The starting design is an antibody Fv modelled against an AraC effector-binding domain-containing protein from Bacilli. Nothing here was measured: both the structures and the effects on binding are computational predictions.

Target: MELTIISSVRTNNFNDDRLMEKIAGLWKEASSHLNQNQIIYGVYHNYESDYKGDYTLSIAIEDSQGNPSLKIPKNGNYEIVHVDTTDEQGVVHTWKKIWESEDSRTLTRAYTYDFEKYYPNGDIEIYIAIEH

Starting design: VH: QVQLKESGPGLVAPSQSLSITCTVSGFSLTSDGVSWIRQPPGKGLEWLGVIHSDGEKDYNSAFLSRLSISKDNSKSQVFLKMNSLQTDDTAIYYCVRLKGTIYDVWGAGTTVTVSS VL: DVLMTQTPLSLPVSLGDQASISCRSSQSVVELVPGTLLEWYLQKPGQSPQLLIYKASNRASGVPDRFSGSGSGTDFTLKINRVEAEDLGLYYCFQIGLGTHTFGGGTKLEIK

Computed backbone of the complex, before any changes:
């Protein structure tokens, strides 16, 4: 899967006191390059360690010019989680459940590429890279 | 061990300026933020503002015209300056560490009395 | 600006009772991937406030499991399952938002 990165930020969910501003700025920077008729990707990558470590979050779209900024292996193993979009905070609650599954060892994450996939119809899916 | 220590003037006359220094240890001011919070006698807690690890600041809008927060990273010091004090600015003033999105460690506070 | 309303203002209890403190915000509290930016503090007499709960439901280090936080959006609750004498004091909720951070008005937990 070949993507063009629109905006990126490096942060930490636990130790970055600029987290809120970085996430808001990330989406604000991306918004001038987005339209309602394309799939939008929120890609988590360059993990320092597990979910407690530093990571890069990139807002990306499908590459249309043959020069992608990001290549995600198509043959990777993913756990696909559908977000409850009737929940105003559905994305965040879905990540919390993913972390709980990881902590209880019912999910073993690969920490290669994980992504949120935002569809034009409003559907949201989260793809979690897994081992085997 | 993370510590924050406030040092202030104790007594200040009305219409004068307040200056308080927060000296921190056990963490770097380039890694974490520091906030100023006060508590008037017999009243609740009031957030004044924050200086972030990158030097950006946010202030309570009620104080924006007379409050300034600054820091010296190399000295591990954060400064509060408040102009045009009145008697209702009498309070205990705290500095508090902002680690990520959590206000986790408080100073002991310094009492400032504004009296003519 | 976000207003935080705590109820009750005073909560008289007997030791061993369950206590419940409500915090309501005028706008949805910010929620990021790591959680809802809502904290609870206890201020014992003559002391600085101490963190009890962060991200709405997580107990801070050293906080007994009789304390629990819950809620999302605009409505939040702190529960104390069996009140002990050391739990008496002032409780505050606190929201962390983009540009502004706001305390609730406080709740005094005291003996009946």
């Amino acid at each position: 899967m070949e993507l063009t990165i629109i905006s990126s930020v490096r942060t930490n969910n636990f130790n970055d006191d600029r987290l809120m501003e970085k996430i808001a700025g990330l989406w604000k920077e991306a918004s001038s390059h987005l339209n309602q008729n394309q799939i939008i990707y929120g890609v988590y990558h360059n993990y320092e360690s597990d979910y407690k470590g530093d990571y890069t979050l990139s807002i990306a779209i499908e590459d249309s010019q043959g020069n992608p900024s990001l290549k995600i292996p198509k043959n990777g193993n993913y756990e696909i989680v559908h977000v409850d979009t009737t929940d105003e905070q559905g994305v965040v609650h879905t990540w919390k459940k993913i972390w709980e599954s990881e902590d209880s060892r019912t999910l073993t994450r690969a920490y290669t590429y994980d992504f949120e996939k935002y569809y034009p119809n409003g559907d949201i899916e989260i793809y979690i890279a897994i081992e085997h | 061990q993370v510590q924050l220590k406030e040092s202030g003037p104790g007594l200040v006359a009305p219409s004068q300026s307040l200056s308080i220094t927060c000296t921190v240890s056990g963490f770097s001011l380039t890694s974490d933020g520091v906030s100023w919070i006060r508590q008037p006698p017999g009243k609740g807690l009031e957030w004044l503002g924050v200086i972030h690890s990158d030097g950006e600041k946010d202030y309570n809008s009620a104080f924006l015209s007379r409050l300034s927060i600054s820091k010296d990273n190399s000295k591990s010091q954060v400064f509060l300056k408040m102009n045009s004090l009145q008697t209702d600015d009498t309070a205990i003033y705290y500095c508090v560490r902002l680690k990520g999105t959590i206000y986790d460690v408080w100073g002991a506070g310094t009492t400032v009395t504004v009296s003519s | 600006d976000v207003l935080m309303t705590q109820t009750p203002l005073s909560l008289p209890v007997s030791l061993g009772d369950q206590a419940s403190i409500s915090c309501r915000s005028s706008q949805s509290v910010v929620e990021l991937v790591p959680g809802t930016l809502l904290e609870w503090y206890l201020q014992k007499p003559g002391q600085s406030p101490q963190l009890l709960i962060y991200k709405a439901s997580n107990r801070a280090s050293g906080v007994p499991d009789r304390f629990s936080g819950s809620g999302s959006g605009t409505d939040f609750t702190l529960k104390i399952n069996r009140v002990e004498a050391e739990d008496l004091g002032l409780y505050y909720c606190f929201q962390i938002g983009l540009g502004t951070h706001t305390f609730g008005g406080g709740t005094k937990l005291e003996i009946k």

Binder residues carry H: (heavy) or L: (light) and are numbered sequentially along each chain; target residues have no prefix.

The heavy chain surrounds D17 and R18, where a target loop enters a helix. H:G33 and H:S53 hydrogen-bond to D17, H:H52 does so to both residues, and H:D54 forms a salt bridge with R18. The light chain is mostly nonpolar in its contacts, covering L19 and M20 and extending CDR-L1 to W95 and W99 on another helix. Each mutant is built from and compared with the incumbent, the best design so far.

## Mutant 1

H:G100A is predicted to be deleterious. The CDR-H3 glycine only grazes the target's F14–D17 loop, and with alanine the complex cannot be placed reliably. The site may lack room for a methyl group, or need glycine's backbone freedom.

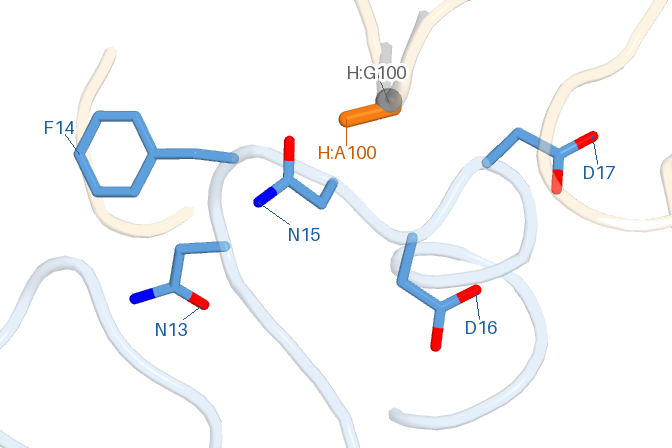
H:G100A beside N13–D17, with the old side chain gray, the new one orange and target residues blue. Only one of the repeated predictions is pictured each time, with dashes for its possible hydrogen bonds; some don't hold up in repeat predictions, and the text doesn't count them.

## Mutant 2

With H:S53W and H:K99Y, computed binding goes down. H:S53 hydrogen-bonds to D17, including through its backbone, while H:K99 brushes F14 and N15. The mutant's placement is uncertain. Tryptophan may be too bulky for the serine's polar niche, but the two effects cannot be separated.

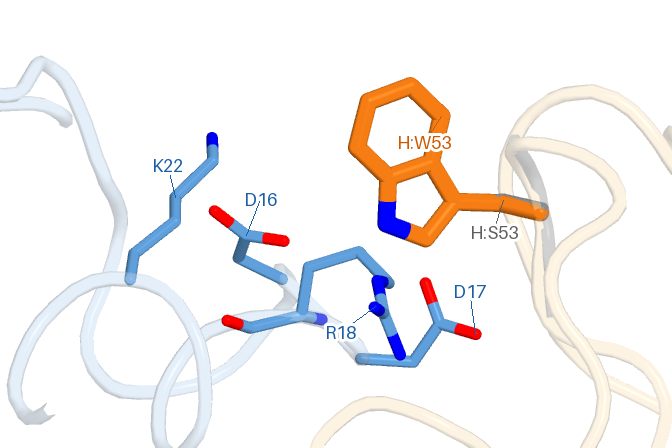
H:S53W overlaid on the earlier pose, near D16, D17, R18 and K22.

## Mutant 3

L:V33I plus L:L37K gives a predicted loss. L:V33 rests against W95 and W99, and L:L37 against M20. No dependable binding mode emerges. Isoleucine preserves nonpolar character, whereas lysine would bring a charge next to methionine, plausibly the greater disturbance.

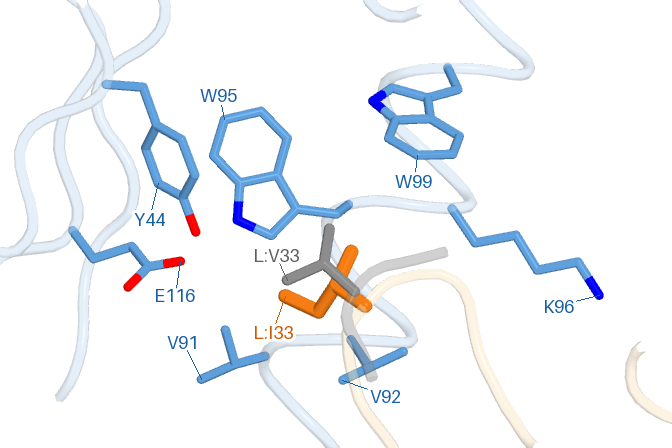
L:V33I overlaid on the earlier pose, with V92, W95, K96 and W99 among the target residues.

## Mutant 4

L:L32Y is expected to reduce affinity. The leucine nestles against L19 and M20, and the tyrosine version has no well-defined pose. A rigid ring with a hydroxyl may fit this aliphatic patch poorly.

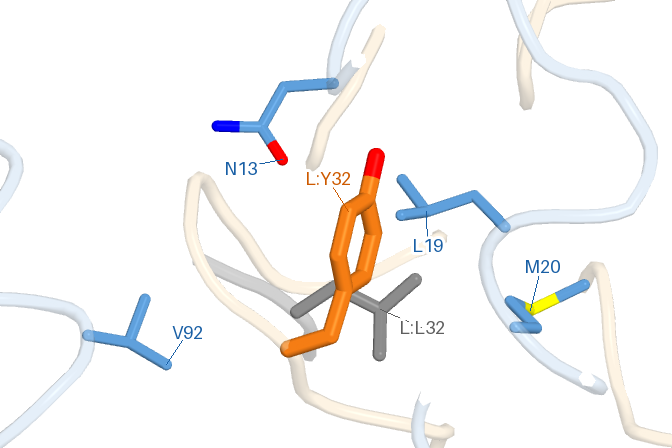
L:L32Y with N13, L19, M20 and V92.

## Mutant 5

The L:E31Y mutant is predicted to bind worse. The glutamate hydrogen-bonds to Q89 and lies against V92. With tyrosine the docking becomes doubtful, suggesting that a flexible acidic side chain suits this site better than an aromatic one.

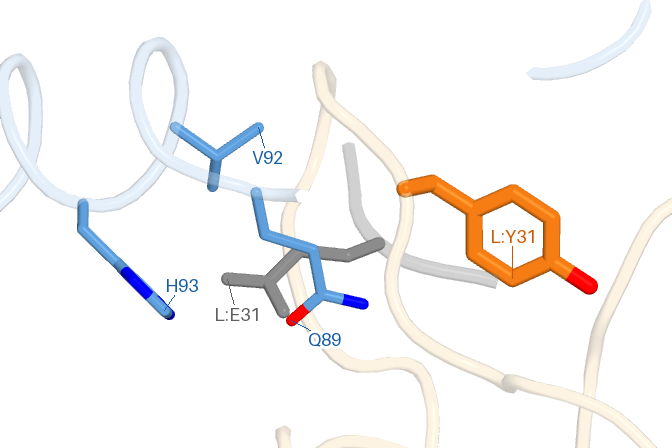
L:E31Y overlaid on the earlier pose, near Q89, V92 and H93.

## Mutant 6

L:V33I alone is predicted to be neutral. Isoleucine retains the contacts with W95 and W99 and also reaches V92, without evident benefit. This tolerance points to L:L37K as the likely liability in mutant 3. The starting design remains the incumbent.

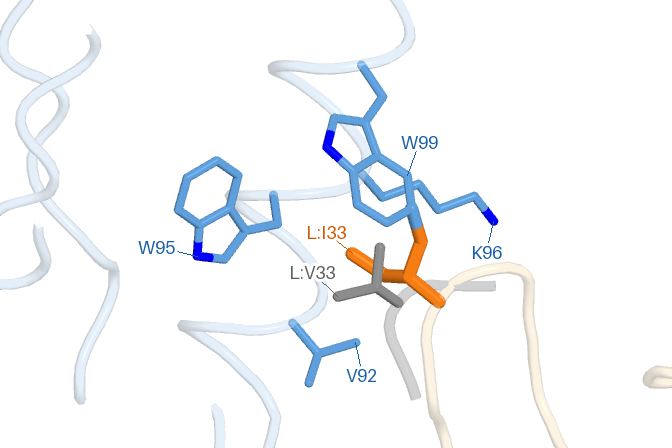
L:V33I near V92, W95, K96 and W99, with the old binder overlaid on the new pose.

## Mutant 7

Combining H:G100N with L:T36V lowers computed binding. The original residues only skim the target, H:G100 at F14–D17 and L:T36 at Q89, yet the mutant cannot be positioned with confidence. The result echoes mutant 1, although L:T36V may contribute.

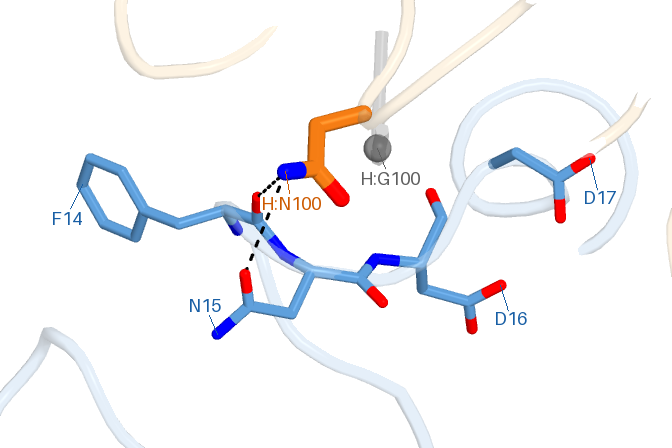
H:G100N beside F14, N15, D16 and D17.

## Mutant 8

A predicted loss follows from H:D54Y and L:P34Q. The first removes the charge that pairs with R18; the second replaces a compact ring touching N13, L19 and W99 with a longer polar side chain. The resulting pose is unreliable, and either change could be responsible.

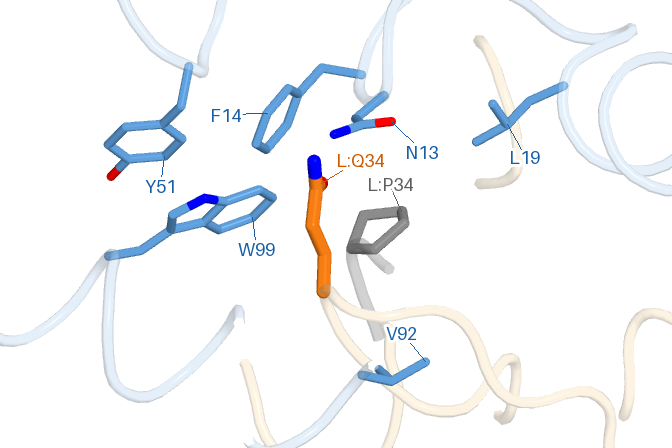
L:P34Q overlaid on the earlier pose, with surroundings including N13, F14, L19 and W99.

## Mutant 9

Together, H:G33H and L:G97I are predicted to be deleterious. H:G33 hydrogen-bonds to D17 through its backbone, and L:G97 lies at the edge of M20. No convincing complex results. Histidine might crowd D17, but the isoleucine's share is unknown.

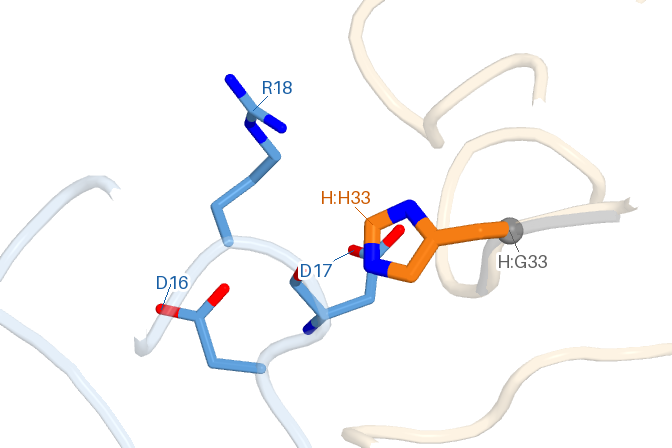
H:G33H overlaid on the earlier pose, near D16, D17 and R18.

## Mutant 10

H:H52F with L:V33I yields a large predicted gain. Phenylalanine gives up the histidine's hydrogen bonds and instead leans against D17 and R18; an aromatic face can suit arginine well. L:I33 again touches V92, W95 and W99. Elsewhere, the L:V29 backbone gains a hydrogen bond to Q89, and L:P34 reaches F14.

Because L:V33I alone was neutral, H:H52F is the probable driver, although the two may cooperate. Both are carried forward in the new incumbent.

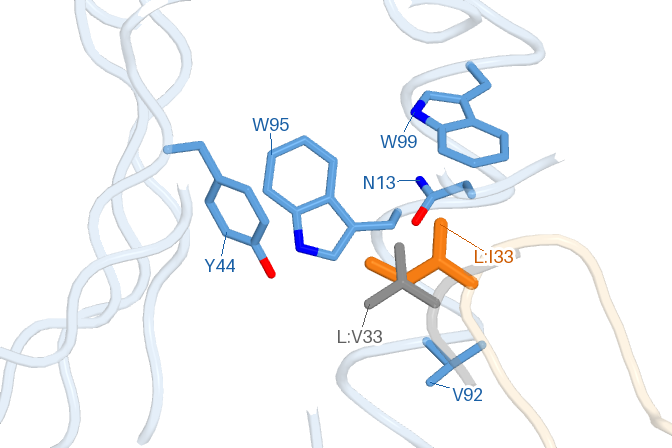
L:V33I with N13, Y44, V92, W95 and W99.

## Mutant 11

On this background, H:G100A is expected to reduce affinity. Alanine makes firmer contact with N15 than glycine did, while L:I33 loses V92. Perhaps the methyl group nudges the interface out of position, consistent with the earlier losses at this site. Glycine stays.

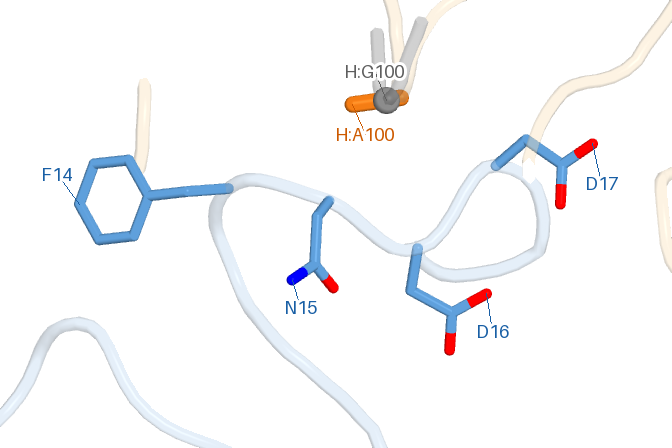
H:G100A with F14, N15, D16 and D17.

## Mutant 12

L:H101S is predicted to be beneficial. Neither residue has a persistent target contact at this CDR-L3 position, and the L:V29–Q89 hydrogen bond and L:I33–V92 contact both disappear. The contacts therefore do not explain the gain. Serine joins the incumbent.

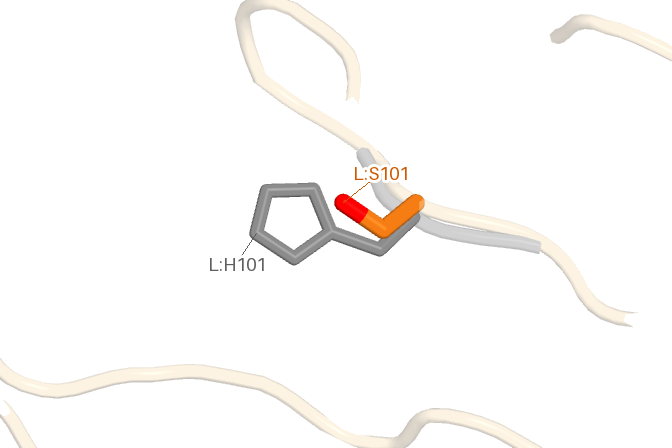
L:H101S, with no target residue close enough to be drawn.

## Mutant 13

With L:P34T and L:G97N, computed binding goes up. Threonine keeps the proline's contacts with N13, F14 and W99 but not L19, while asparagine, like glycine, only grazes M20. H:F52 now reaches E21 and L:I33 reaches K96, whereas L:E31 draws away from Q89 and V92, and L:L32 from L19.

Replacing proline may let CDR-L1 resettle, with compact threonine fitting where glutamine perhaps did not. Neither substitution is tested alone, and both enter the incumbent.

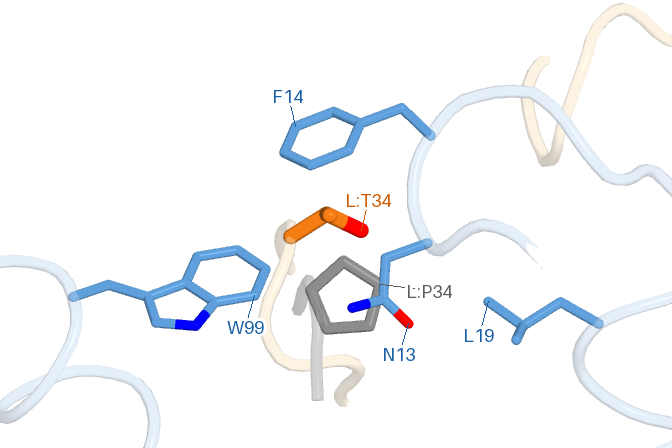
L:P34T with N13, F14, L19 and W99.

## Mutant 14

H:G100R with L:L98F produces a large predicted loss. Arginine introduces a long side chain beside F14–D17, and phenylalanine enlarges a leucine seated against M20 and E21. The binding mode becomes uncertain. Crowding at H:G100 would match the earlier results, but L:L98F may also matter. Neither is kept.

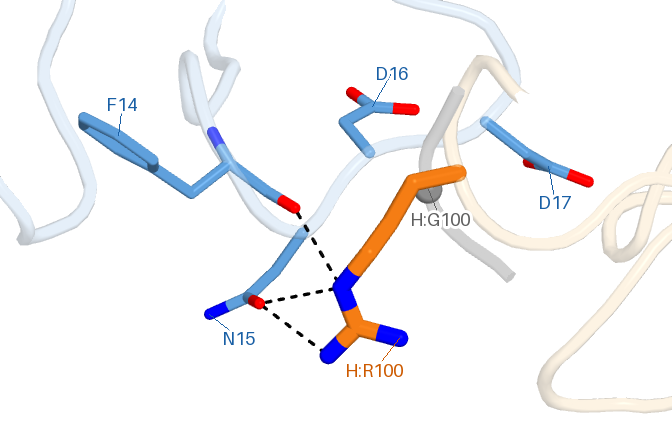
H:G100R next to F14, N15, D16 and D17.

## Final design

Mutant 13 is the best design, carrying H:H52F, L:V33I, L:P34T, L:G97N and L:H101S. It is predicted to bind far better than the start, with a confidently modelled interface. In this model L:E31 hydrogen-bonds to H93 and forms a salt bridge with K96.

Final sequences: VH: QVQLKESGPGLVAPSQSLSITCTVSGFSLTSDGVSWIRQPPGKGLEWLGVIFSDGEKDYNSAFLSRLSISKDNSKSQVFLKMNSLQTDDTAIYYCVRLKGTIYDVWGAGTTVTVSS VL: DVLMTQTPLSLPVSLGDQASISCRSSQSVVELITGTLLEWYLQKPGQSPQLLIYKASNRASGVPDRFSGSGSGTDFTLKINRVEAEDLGLYYCFQINLGTSTFGGGTKLEIK

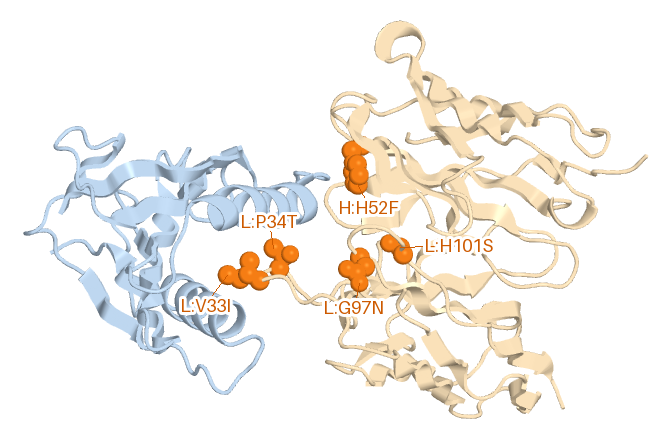
The final complex, with the target pale blue, the binder pale orange and side chains differing from the start as orange spheres.

## What the predictions favor

Around D17 and R18, the predictions favor a nonpolar aromatic ring at H:52, accompanied by small hydrogen-bonding residues (H:G33, H:S53) and an acidic partner for R18 (H:D54). M20 is best served by the aliphatic side chains of L:V30, L:L37 and L:L98. W95 and W99 accept valine or isoleucine at L:33, with compact L:T34 beside N13, F14 and W99 and glutamate at L:31 facing H93 and K96. Several of these preferences rest on paired substitutions or retained contacts alone.

The clearest thing to avoid is a side chain at H:G100, since every mutant replacing it has lower computed binding. Tyrosine at L:31 or L:32 is also disfavored, as, less certainly, are lysine beside M20 and bulky replacements for the small residues bonding to D17.